# Sequence changes at the helical interface of a minibinder for a DUF6457 domain-containing protein

## The starting complex

The target was a DUF6457 domain-containing protein from Actinomyces, a mostly helical chain belonging to a family of unknown function. The binder was a minibinder of 94 residues.

Target sequence: MAKEHADETEKMEQMRRWVCAVSTELQIDPGLLAAHEKELLALISTVAHGPSRPGAPMTAFLVGYAVASSGRDADDVITQVRELASSWS

Starting design: NNNDDDDLEEFFDELTALLFFLLGQIISKEELSKVGSKLVKLAVAMMDGDVEKAKETMDAIRAKVSSEKVKKLLDHMEKAMEEYEEMKKELEQQ

Co-folded model of the target and the binder:
């Protein structure tokens, strides 16, 4: 367990605490993000390093909107968009 | 140190995207129709580190939405961007 892995874990905890605090303040259910955090971060990274770096926040926005407005399963939405991003080019 | 800059940039990119994910969950269809193009401009400005353009765009969004939750989330995005710029400045001084 190298120090570098501990630093990455610390960054992840810092990010989780921040986003959880924001969610709590805004009365957004934190369970959706908590349940899909790894998949969302993987999607964000795929979009940022592939199709478009500024597309990553917009892709995340669209996923959040689609799940909230349509009631679609978050796993399905994230998987569909990640497959699109991975095949892009 | 380029590795430290890359790590900080990635952290900010991930945080920004998660905040946009939250925004997507709370924005109404009516608000989205009013400010959708501004959200794209905001994402670009934040990723470019263009603090002045990002703040200007946030103000334009605030002027067109009535949701207090959306306005508060923009405040959090602004704070995240300011902290990122402060940390980036500290790295440049090392």
């Amino acid at each position: 367990m190298a120090k570098e892995h501990a630093d990455e874990t610390e960054k992840m905890e810092q990010m989780r605490r921040w986003v959880c605090a924001v969610s709590t303040e805004l009365q957004i259910d934190p369970g959706l993000l908590a349940a899909h955090e790894k998949e969302l971060l993987a999607l964000i990274s795929t979009v940022a390093h592939g199709p478009s770096r500024p597309g990553a926040p917009m892709t995340a926005f669209l996923v959040g909107y689609a799940v909230a407005s349509s009631g679609r399963d978050a796993d399905d939405v994230i998987t569909q968009v990640r497959e699109l991003a991975s095949s892009w080019s | 140190n380029n590795n430290d800059d890359d790590d900080l940039e990635e952290f900010f990119d991930e945080l920004t995207a998660l905040l946009f994910f939250l925004l997507g969950q709370i924005i109404s269809k009516e608000e989205l129709s009013k400010v959708g193009s501004k959200l794209v401009k905001l994402a670009v400005a934040m990723m470019d580190g263009d603090v002045e353009k990002a703040k200007e765009t946030m103000d334009a969004i605030r002027a067109k939405v009535s949701s207090e939750k959306v306005k508060k989330l923009l405040d959090h995005m602004e704070k995240a961007m300011e902290e990122y710029e402060e940390m980036k400045k500290e790295l440049e001084q090392q």

No binding was measured: the structures and the effects of every change described here were computed by a structure prediction model.

In the starting complex, helix 1 of the binder supplied most of the interface. Its Phe21 sat among target residues Leu32, Leu33, Leu40, Ala60, Val63 and Gly64, while Phe20 and Leu23 met target Phe61. Gly24 made a backbone-to-backbone hydrogen bond with target Tyr65. Near the start of the helix, Glu9 and Asp13 formed salt bridges with target Arg53. Helix 2 covered target Pro57, Met58 and Phe61, and helix 4 lay along target Trp18, Val22 and Leu26. Each round below introduced its changes into the parent sequence, meaning the best design up to that point.

## The outer contacts of helices 1 and 4

The first round put methionine in place of Phe11, arginine in place of Leu22 and glycine in place of Lys69. Phe11 had packed against target Lys11 and Met15, and Leu22 against target Val22 and Ile28. Lys69, on helix 4, had packed on target Leu26 and hydrogen-bonded to its backbone through its side chain. The way I read the prediction, this set of changes was a loss for binding, and the parent sequence was kept. Met11 lost Met15, Arg22 lay against target Ile28 and Leu33, and Gly69 hardly reached Leu26. A charged arginine among nonpolar target side chains probably fitted poorly, although the three effects cannot be separated.

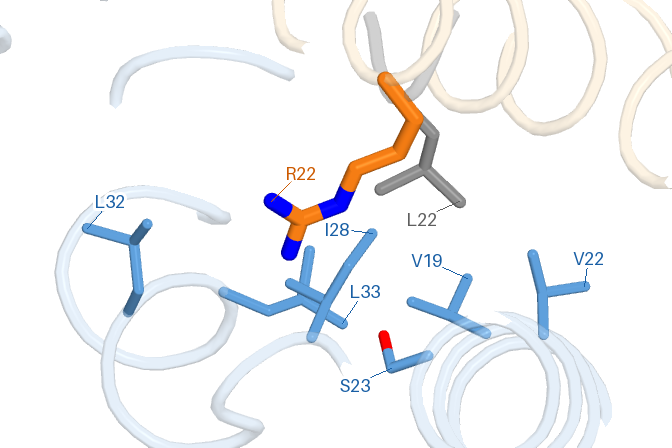
Close-up of arginine in place of Leu22, with the old side chain in gray, the new one in orange and target residues Val19, Val22, Ser23, Ile28, Leu32 and Leu33 in blue. Throughout, dashed lines are the polar contacts of just the one model drawn; the discussion ignores those that don't recur across predictions.

The next round put isoleucine in place of both Gln25 and His76. Gln25, late in helix 1, had touched target Gly64 and Ala68. His76, on helix 4, had packed on target Trp18 and Val22 and hydrogen-bonded to target Glu25. When both changes were put into the binder, predicted affinity for the target rose, and the pair was carried forward into a new parent sequence. Ile25 kept its old contacts and added target Ile28 and Leu32, a nonpolar setting that likely suited it better than glutamine. Ile76 kept only Val22, so the contacts do not show what it contributed.

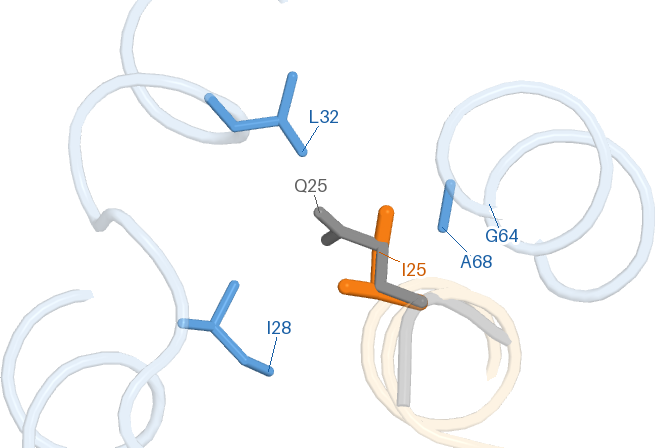
Close-up of isoleucine in place of Gln25, with target residues Ile28, Leu32, Gly64 and Ala68.

## The face over Pro57 and Met58

This round enlarged three side chains: methionine in place of Ala17 on helix 1, and tryptophan in place of Leu39 and phenylalanine in place of Val40 on helix 2. Ala17 had rested on target Ile44 and Pro57, Leu39 on target Met58 and Phe61, and Val40 on Met58. Together the changes appeared detrimental to predicted binding, and the parent sequence stood. Met17 added target Ala56, but Trp39 and Phe40 touched only what their predecessors had, and the binder's Phe20 lost Met58. The extra bulk may have crowded this face while bringing little new contact.

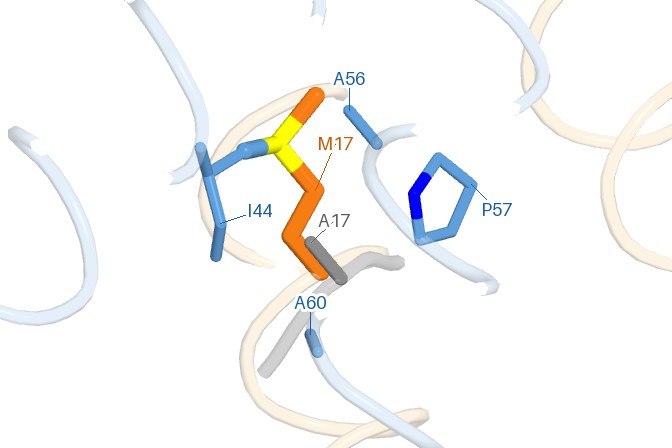
Close-up of methionine in place of Ala17, with target residues Ile44, Ala56, Pro57 and Ala60.

## The central stretch of helix 1

Here valine was placed at two helix 1 positions, replacing Leu22 and Gly24. Leu22 had packed on target Val22 and Ile28, and Gly24 had held its backbone hydrogen bond with target Tyr65. The way I read the prediction, the pair was a large loss for binding, and it was not kept. The model no longer placed the binder reliably, so no new contacts could be read. Valine's added bulk at the glycine position is one plausible cause, but the change at Leu22 came with it.

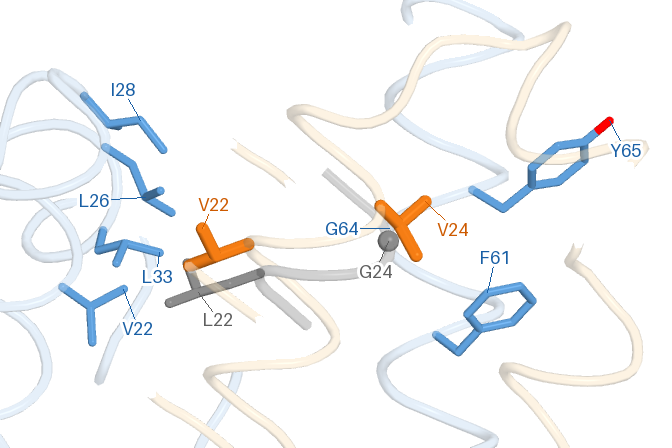
Close-up of valine in place of Gly24 and Leu22, with target residues Val22, Leu26, Ile28, Leu33, Phe61, Gly64 and Tyr65.

The following round put tyrosine in place of Leu15, asparagine in place of Leu23 and leucine in place of Gly24. In the parent sequence Leu15 had packed on target Trp18, Leu23 on target Phe61, and Gly24 had bonded to Tyr65 as before. When these three changes were put into the binder, predicted affinity for the target fell far, and the parent sequence was retained. Again no dependable placement emerged. Polar asparagine facing Phe61 and a bulkier residue at position 24 could each have contributed.

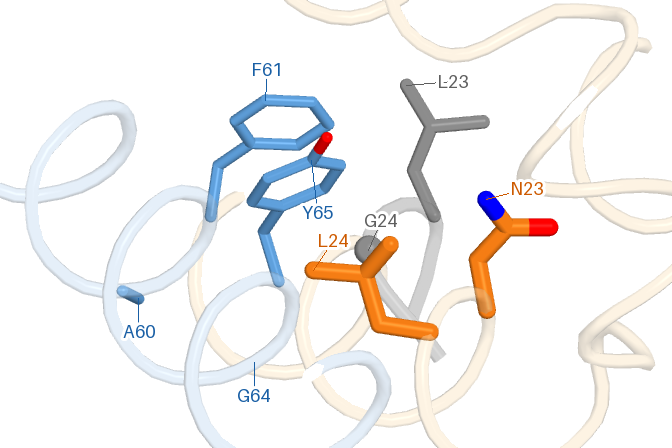
Close-up of leucine in place of Gly24 and asparagine in place of Leu23, with target residues Ala60, Phe61, Gly64 and Tyr65.

Next, leucine replaced Phe21, tyrosine replaced Ile26 and alanine replaced Leu32. Phe21 had filled the hollow formed by target Leu32, Leu33, Leu40, Ala60, Val63 and Gly64. Ile26 had met target Ile28, and Leu32, on helix 2, had packed on target Phe61 and Tyr65. The combination appeared detrimental to predicted binding, so the parent sequence went on unaltered. Leu21 gave up target Leu32 and Leu33, Tyr26 kept Ile28, and Ala32 made only slight contact with Tyr65. The smaller side chains at positions 21 and 32 probably covered less nonpolar surface.

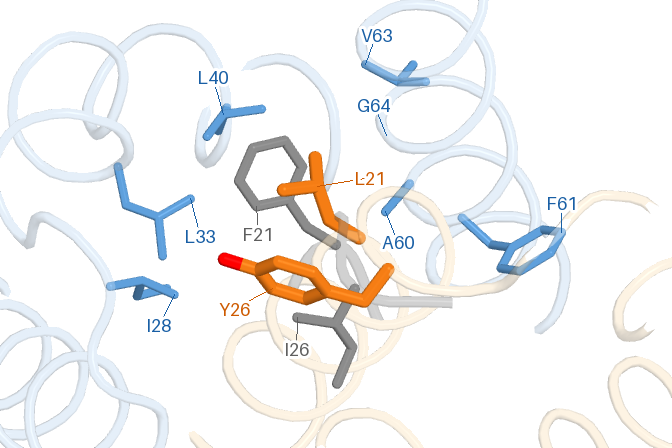
Close-up of leucine in place of Phe21 and tyrosine in place of Ile26, with target residues Ile28, Leu33, Leu40, Ala60, Phe61, Val63 and Gly64.

The round after that put tyrosine in place of Phe20 and valine in place of Leu22. Phe20 had packed on target Pro57, Met58 and Phe61, and Leu22 on target Val22 and Ile28. The way I read the prediction, this pair was a loss for binding, and neither change was adopted. Tyr20 kept all three contacts, whereas Val22 touched only target Leu33. The binder's Ile25 also lost target Ile28 and Ala68. The shorter valine may have reached the target less well, though the tyrosine cannot be cleared of blame.

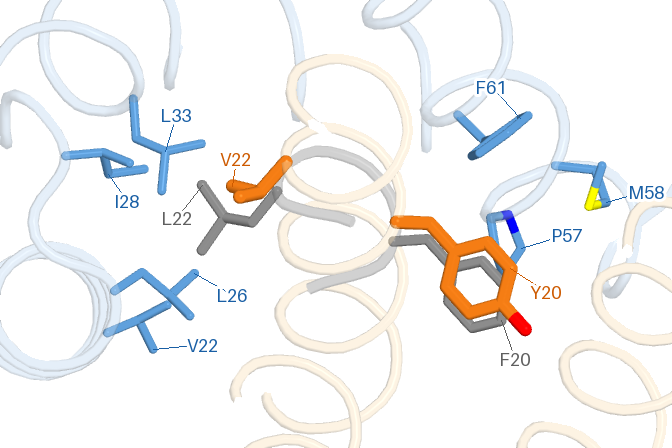
Close-up of tyrosine in place of Phe20 and valine in place of Leu22, with target residues Val22, Leu26, Ile28, Leu33, Pro57, Met58 and Phe61.

Another round combined methionine in place of Phe20, valine in place of Gly24 and glutamine in place of Met47. Phe20 and Gly24 held the contacts already described. Met47, on helix 2, had packed on target Arg53, Pro54 and Pro57, with its backbone hydrogen-bonded to Arg53. When the three changes were put into the binder, predicted affinity for the target fell far, and the parent sequence remained in place. The model gave no trustworthy placement. Bulk at position 24 was again a possible cause, and the parts played by Met20 and Gln47 stayed unresolved.

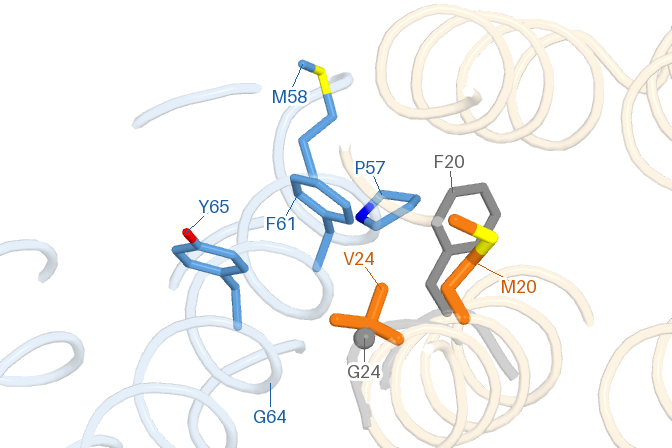
Close-up of valine in place of Gly24 and methionine in place of Phe20, with target residues Pro57, Met58, Phe61, Gly64 and Tyr65.

## Leu32, Ile25 and the helix 4 contacts

Isoleucine then took the place of Leu32 on helix 2 and Leu73 on helix 4. Leu32 had packed on target Phe61 and Tyr65, and Leu73 on target Leu26. The two changes appeared inconsequential for predicted binding, and the parent sequence was left as it stood. Both isoleucines kept the contacts of the leucines they replaced, as might be expected of side chains so alike in size and polarity.

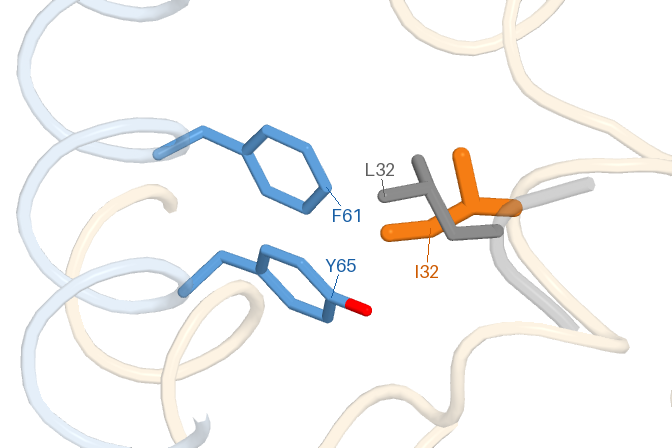
Close-up of isoleucine in place of Leu32, with target residues Phe61 and Tyr65.

A further round put tyrosine in place of Thr16, phenylalanine in place of Ile25 and alanine in place of Lys69. Thr16 had barely met target Pro57. Ile25 had packed on target Ile28, Leu32, Gly64 and Ala68, and Lys69 on target Leu26 and Gln27, with its side chain hydrogen-bonded to the backbone of Leu26. The way I read the prediction, the set was a non-event for binding, and it was not carried forward. Tyr16 made no steady contact, Phe25 added target Val67, and Ala69 scarcely reached Leu26. The gain around Phe25 may have offset the loss at position 69.

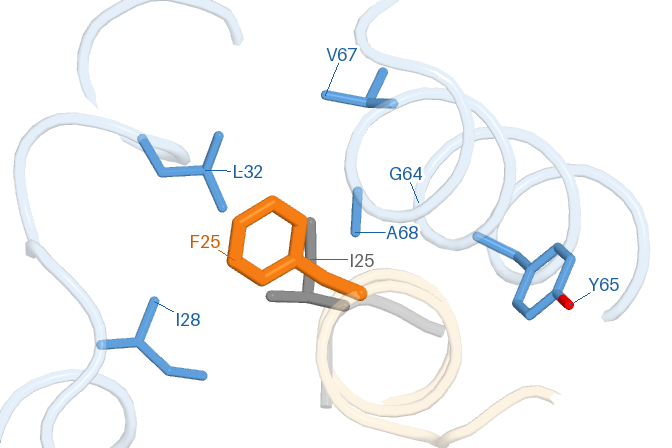
Close-up of phenylalanine in place of Ile25, with target residues Ile28, Leu32, Gly64, Tyr65, Val67 and Ala68.

## Small residues near Ile44 and Pro57

Serine next replaced both Ala17 on helix 1 and Ala43 on helix 2, and arginine replaced Lys69. Ala17 had touched target Ile44 and Pro57, Ala43 had touched target Pro57 and Met58, and Lys69 had held Leu26 as before. When all three were put into the binder, predicted affinity for the target rose, and they became part of the parent sequence. Ser17 kept only Ile44. Ser43 exchanged its packing for side-chain hydrogen bonds to the backbone of target Pro54 and Met58, and Arg69 kept the hydrogen bond to Leu26. The new polar contacts of Ser43 offer a likely reason, but no round tested it alone.

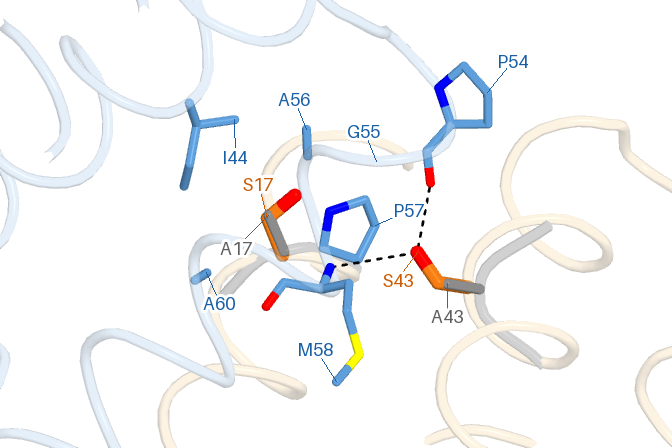
Close-up of serine in place of Ala17 and Ala43, with target residues Ile44, Pro54, Gly55, Ala56, Pro57, Met58 and Ala60.

## The Phe21 hollow and the start of helix 1

Glutamine was then tried in place of Phe21, with alanine in place of Leu39. Phe21 still filled its nonpolar hollow, and Leu39 lay on target Met58 and Phe61. The pair appeared strongly detrimental to predicted binding, and the parent sequence was kept. Gln21 lost target Leu32, Val63 and Gly64, while Ala39 lost Phe61. A polar side chain in so nonpolar a hollow was probably costly, and the shortened residue 39 may have added to the damage.

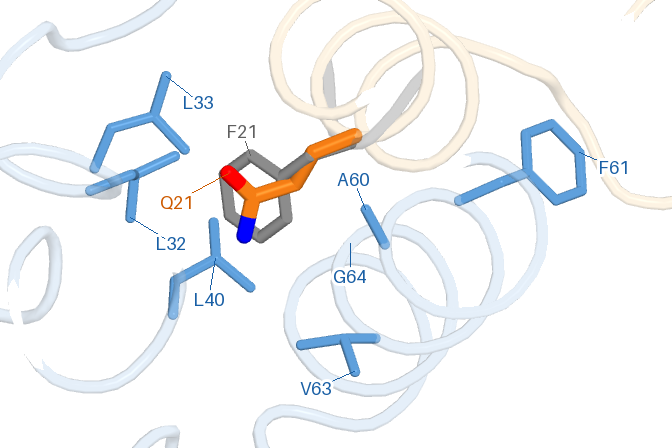
Close-up of glutamine in place of Phe21, with target residues Leu32, Leu33, Leu40, Ala60, Phe61, Val63 and Gly64.

Leucine in place of Phe11 was paired with glycine in place of Ala63. Phe11 had packed on target Met15, and Ala63, on helix 3, had made no steady contact. The way I read the prediction, the pair was a non-event for binding, and the parent sequence did not change. Leu11 still covered Met15, one nonpolar side chain standing in for another, and Gly63 remained away from the target.

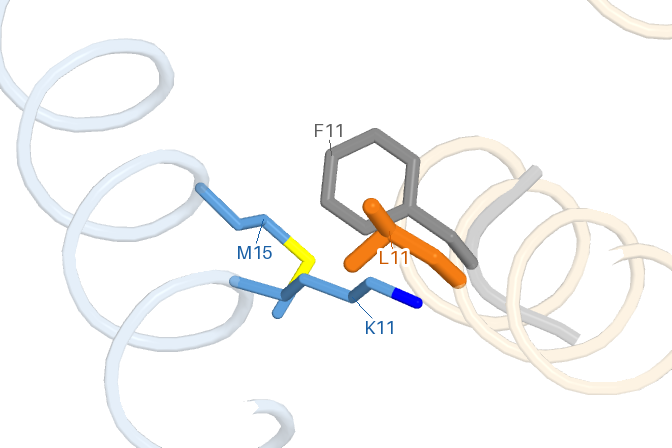
Close-up of leucine in place of Phe11, with target residues Lys11 and Met15.

Three changes followed at the binder's N-terminal end: glutamic acid in place of Asn2, glutamine in place of Asp7 and alanine in place of Leu8. Only Asp7 had come near the target, brushing Lys11. When these changes were put into the binder, predicted affinity for the target held, and the parent sequence was retained. None of the new residues made steady contact, which fits the absence of an effect.

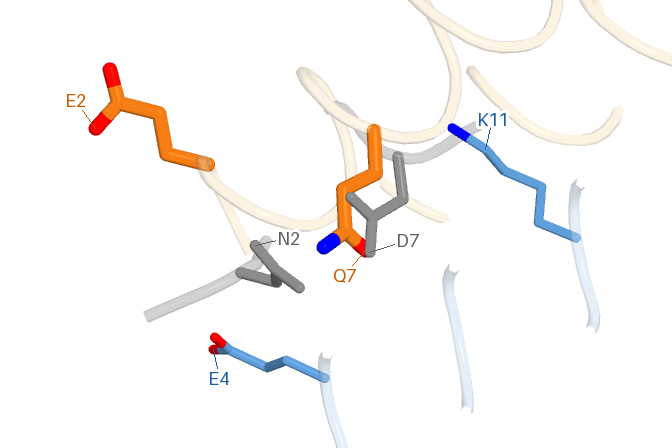
Close-up of glutamine in place of Asp7 and glutamic acid in place of Asn2, with target residues Glu4 and Lys11.

## Around Gly24

Phenylalanine was placed at Gly24 and histidine at Leu32. Gly24 had kept its backbone hydrogen bond with target Tyr65, and Leu32 its packing on target Phe61 and Tyr65. Together they appeared strongly detrimental to predicted binding, and neither was adopted. No reliable placement was returned. The large side chain at position 24 may have disturbed the close backbone contact, while histidine was a more polar partner for this aromatic patch.

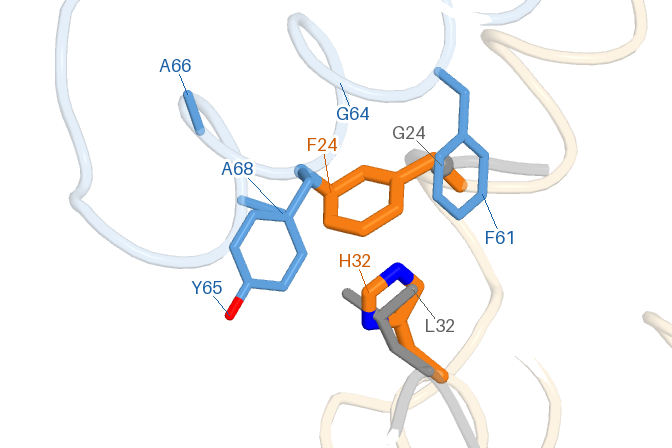
Close-up of phenylalanine in place of Gly24 and histidine in place of Leu32, with target residues Phe61, Gly64, Tyr65, Ala66 and Ala68.

One more round put phenylalanine in place of Leu15, methionine in place of Phe20 and lysine in place of Gly24. Leu15 had packed on target Trp18, Phe20 on target Pro57 and Phe61, and Gly24 had bonded to Tyr65. The way I read the prediction, the set was a large loss for binding, and the parent sequence stood. The placement was again unreliable. Lysine brought both length and charge to the glycine position, a probable handicap, though its two companions were not tested apart from it.

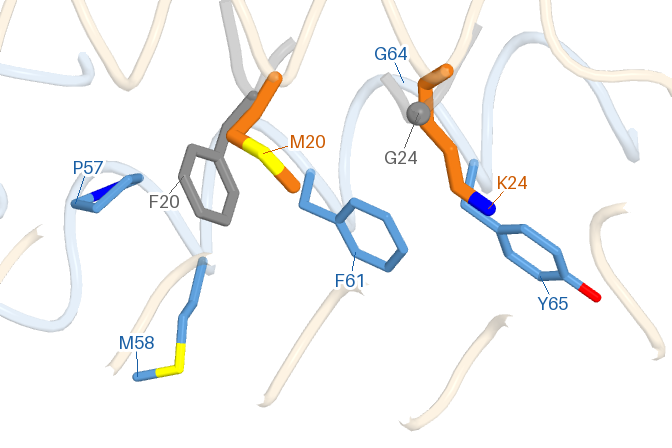
Close-up of lysine in place of Gly24 and methionine in place of Phe20, with target residues Pro57, Met58, Phe61, Gly64 and Tyr65.

## The final design

The best design was therefore the parent sequence formed when Ser17, Ser43 and Arg69 joined Ile25 and Ile76. Its predicted affinity was far above that of the starting design, and the model placed it with confidence.

Final design: NNNDDDDLEEFFDELTSLLFFLLGIIISKEELSKVGSKLVKLSVAMMDGDVEKAKETMDAIRAKVSSERVKKLLDIMEKAMEEYEEMKKELEQQ

Helix 1 kept its central role, with Phe21 in its hollow, Gly24 bonded to target Tyr65, and Glu9 and Asp13 paired with target Arg53. On helix 4, Lys72 was now modelled in a salt bridge with target Glu25.

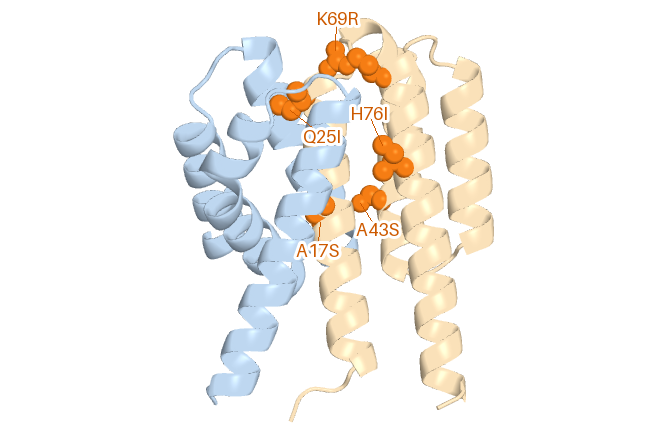
The whole final complex, with the target in pale blue, the binder in pale orange and the side chains that differ from the start as orange spheres.

## What this target wants from a binder

The predictions favored a nonpolar helix 1 laid against the target's own helices. Position 21 called for a large aromatic side chain: leucine and glutamine there both belonged to losing sets, the glutamine set by the wider margin. Position 25 favored a nonpolar residue, with isoleucine part of a gain and phenylalanine part of a neutral set. Leucine looked safest at position 22, since arginine and valine appeared only in losing sets, but never alone.

Position 24 was best left as glycine. Valine, leucine, phenylalanine and lysine all accompanied large predicted losses. Other changes were always present, so the case is strong but not isolated.

On helix 2, position 32 needed a nonpolar side chain of fair size. Isoleucine served as well as leucine, while alanine and histidine occurred in losing sets. Leucine was the best supported choice at position 39, where both tryptophan and alanine came with losses. Small residues suited positions 17 and 43, and serine at both was part of a gain, whereas methionine at 17 was part of a loss.

At position 69, a long basic side chain able to reach the backbone of target Leu26 was the favored choice, though alanine was tolerated in one set. Position 11 accepted leucine in place of phenylalanine, and the first residues of the chain mattered little. The predictions thus advise against polar or charged side chains in the nonpolar hollows, bulk at Gly24, and oversized residues over Pro57 and Met58.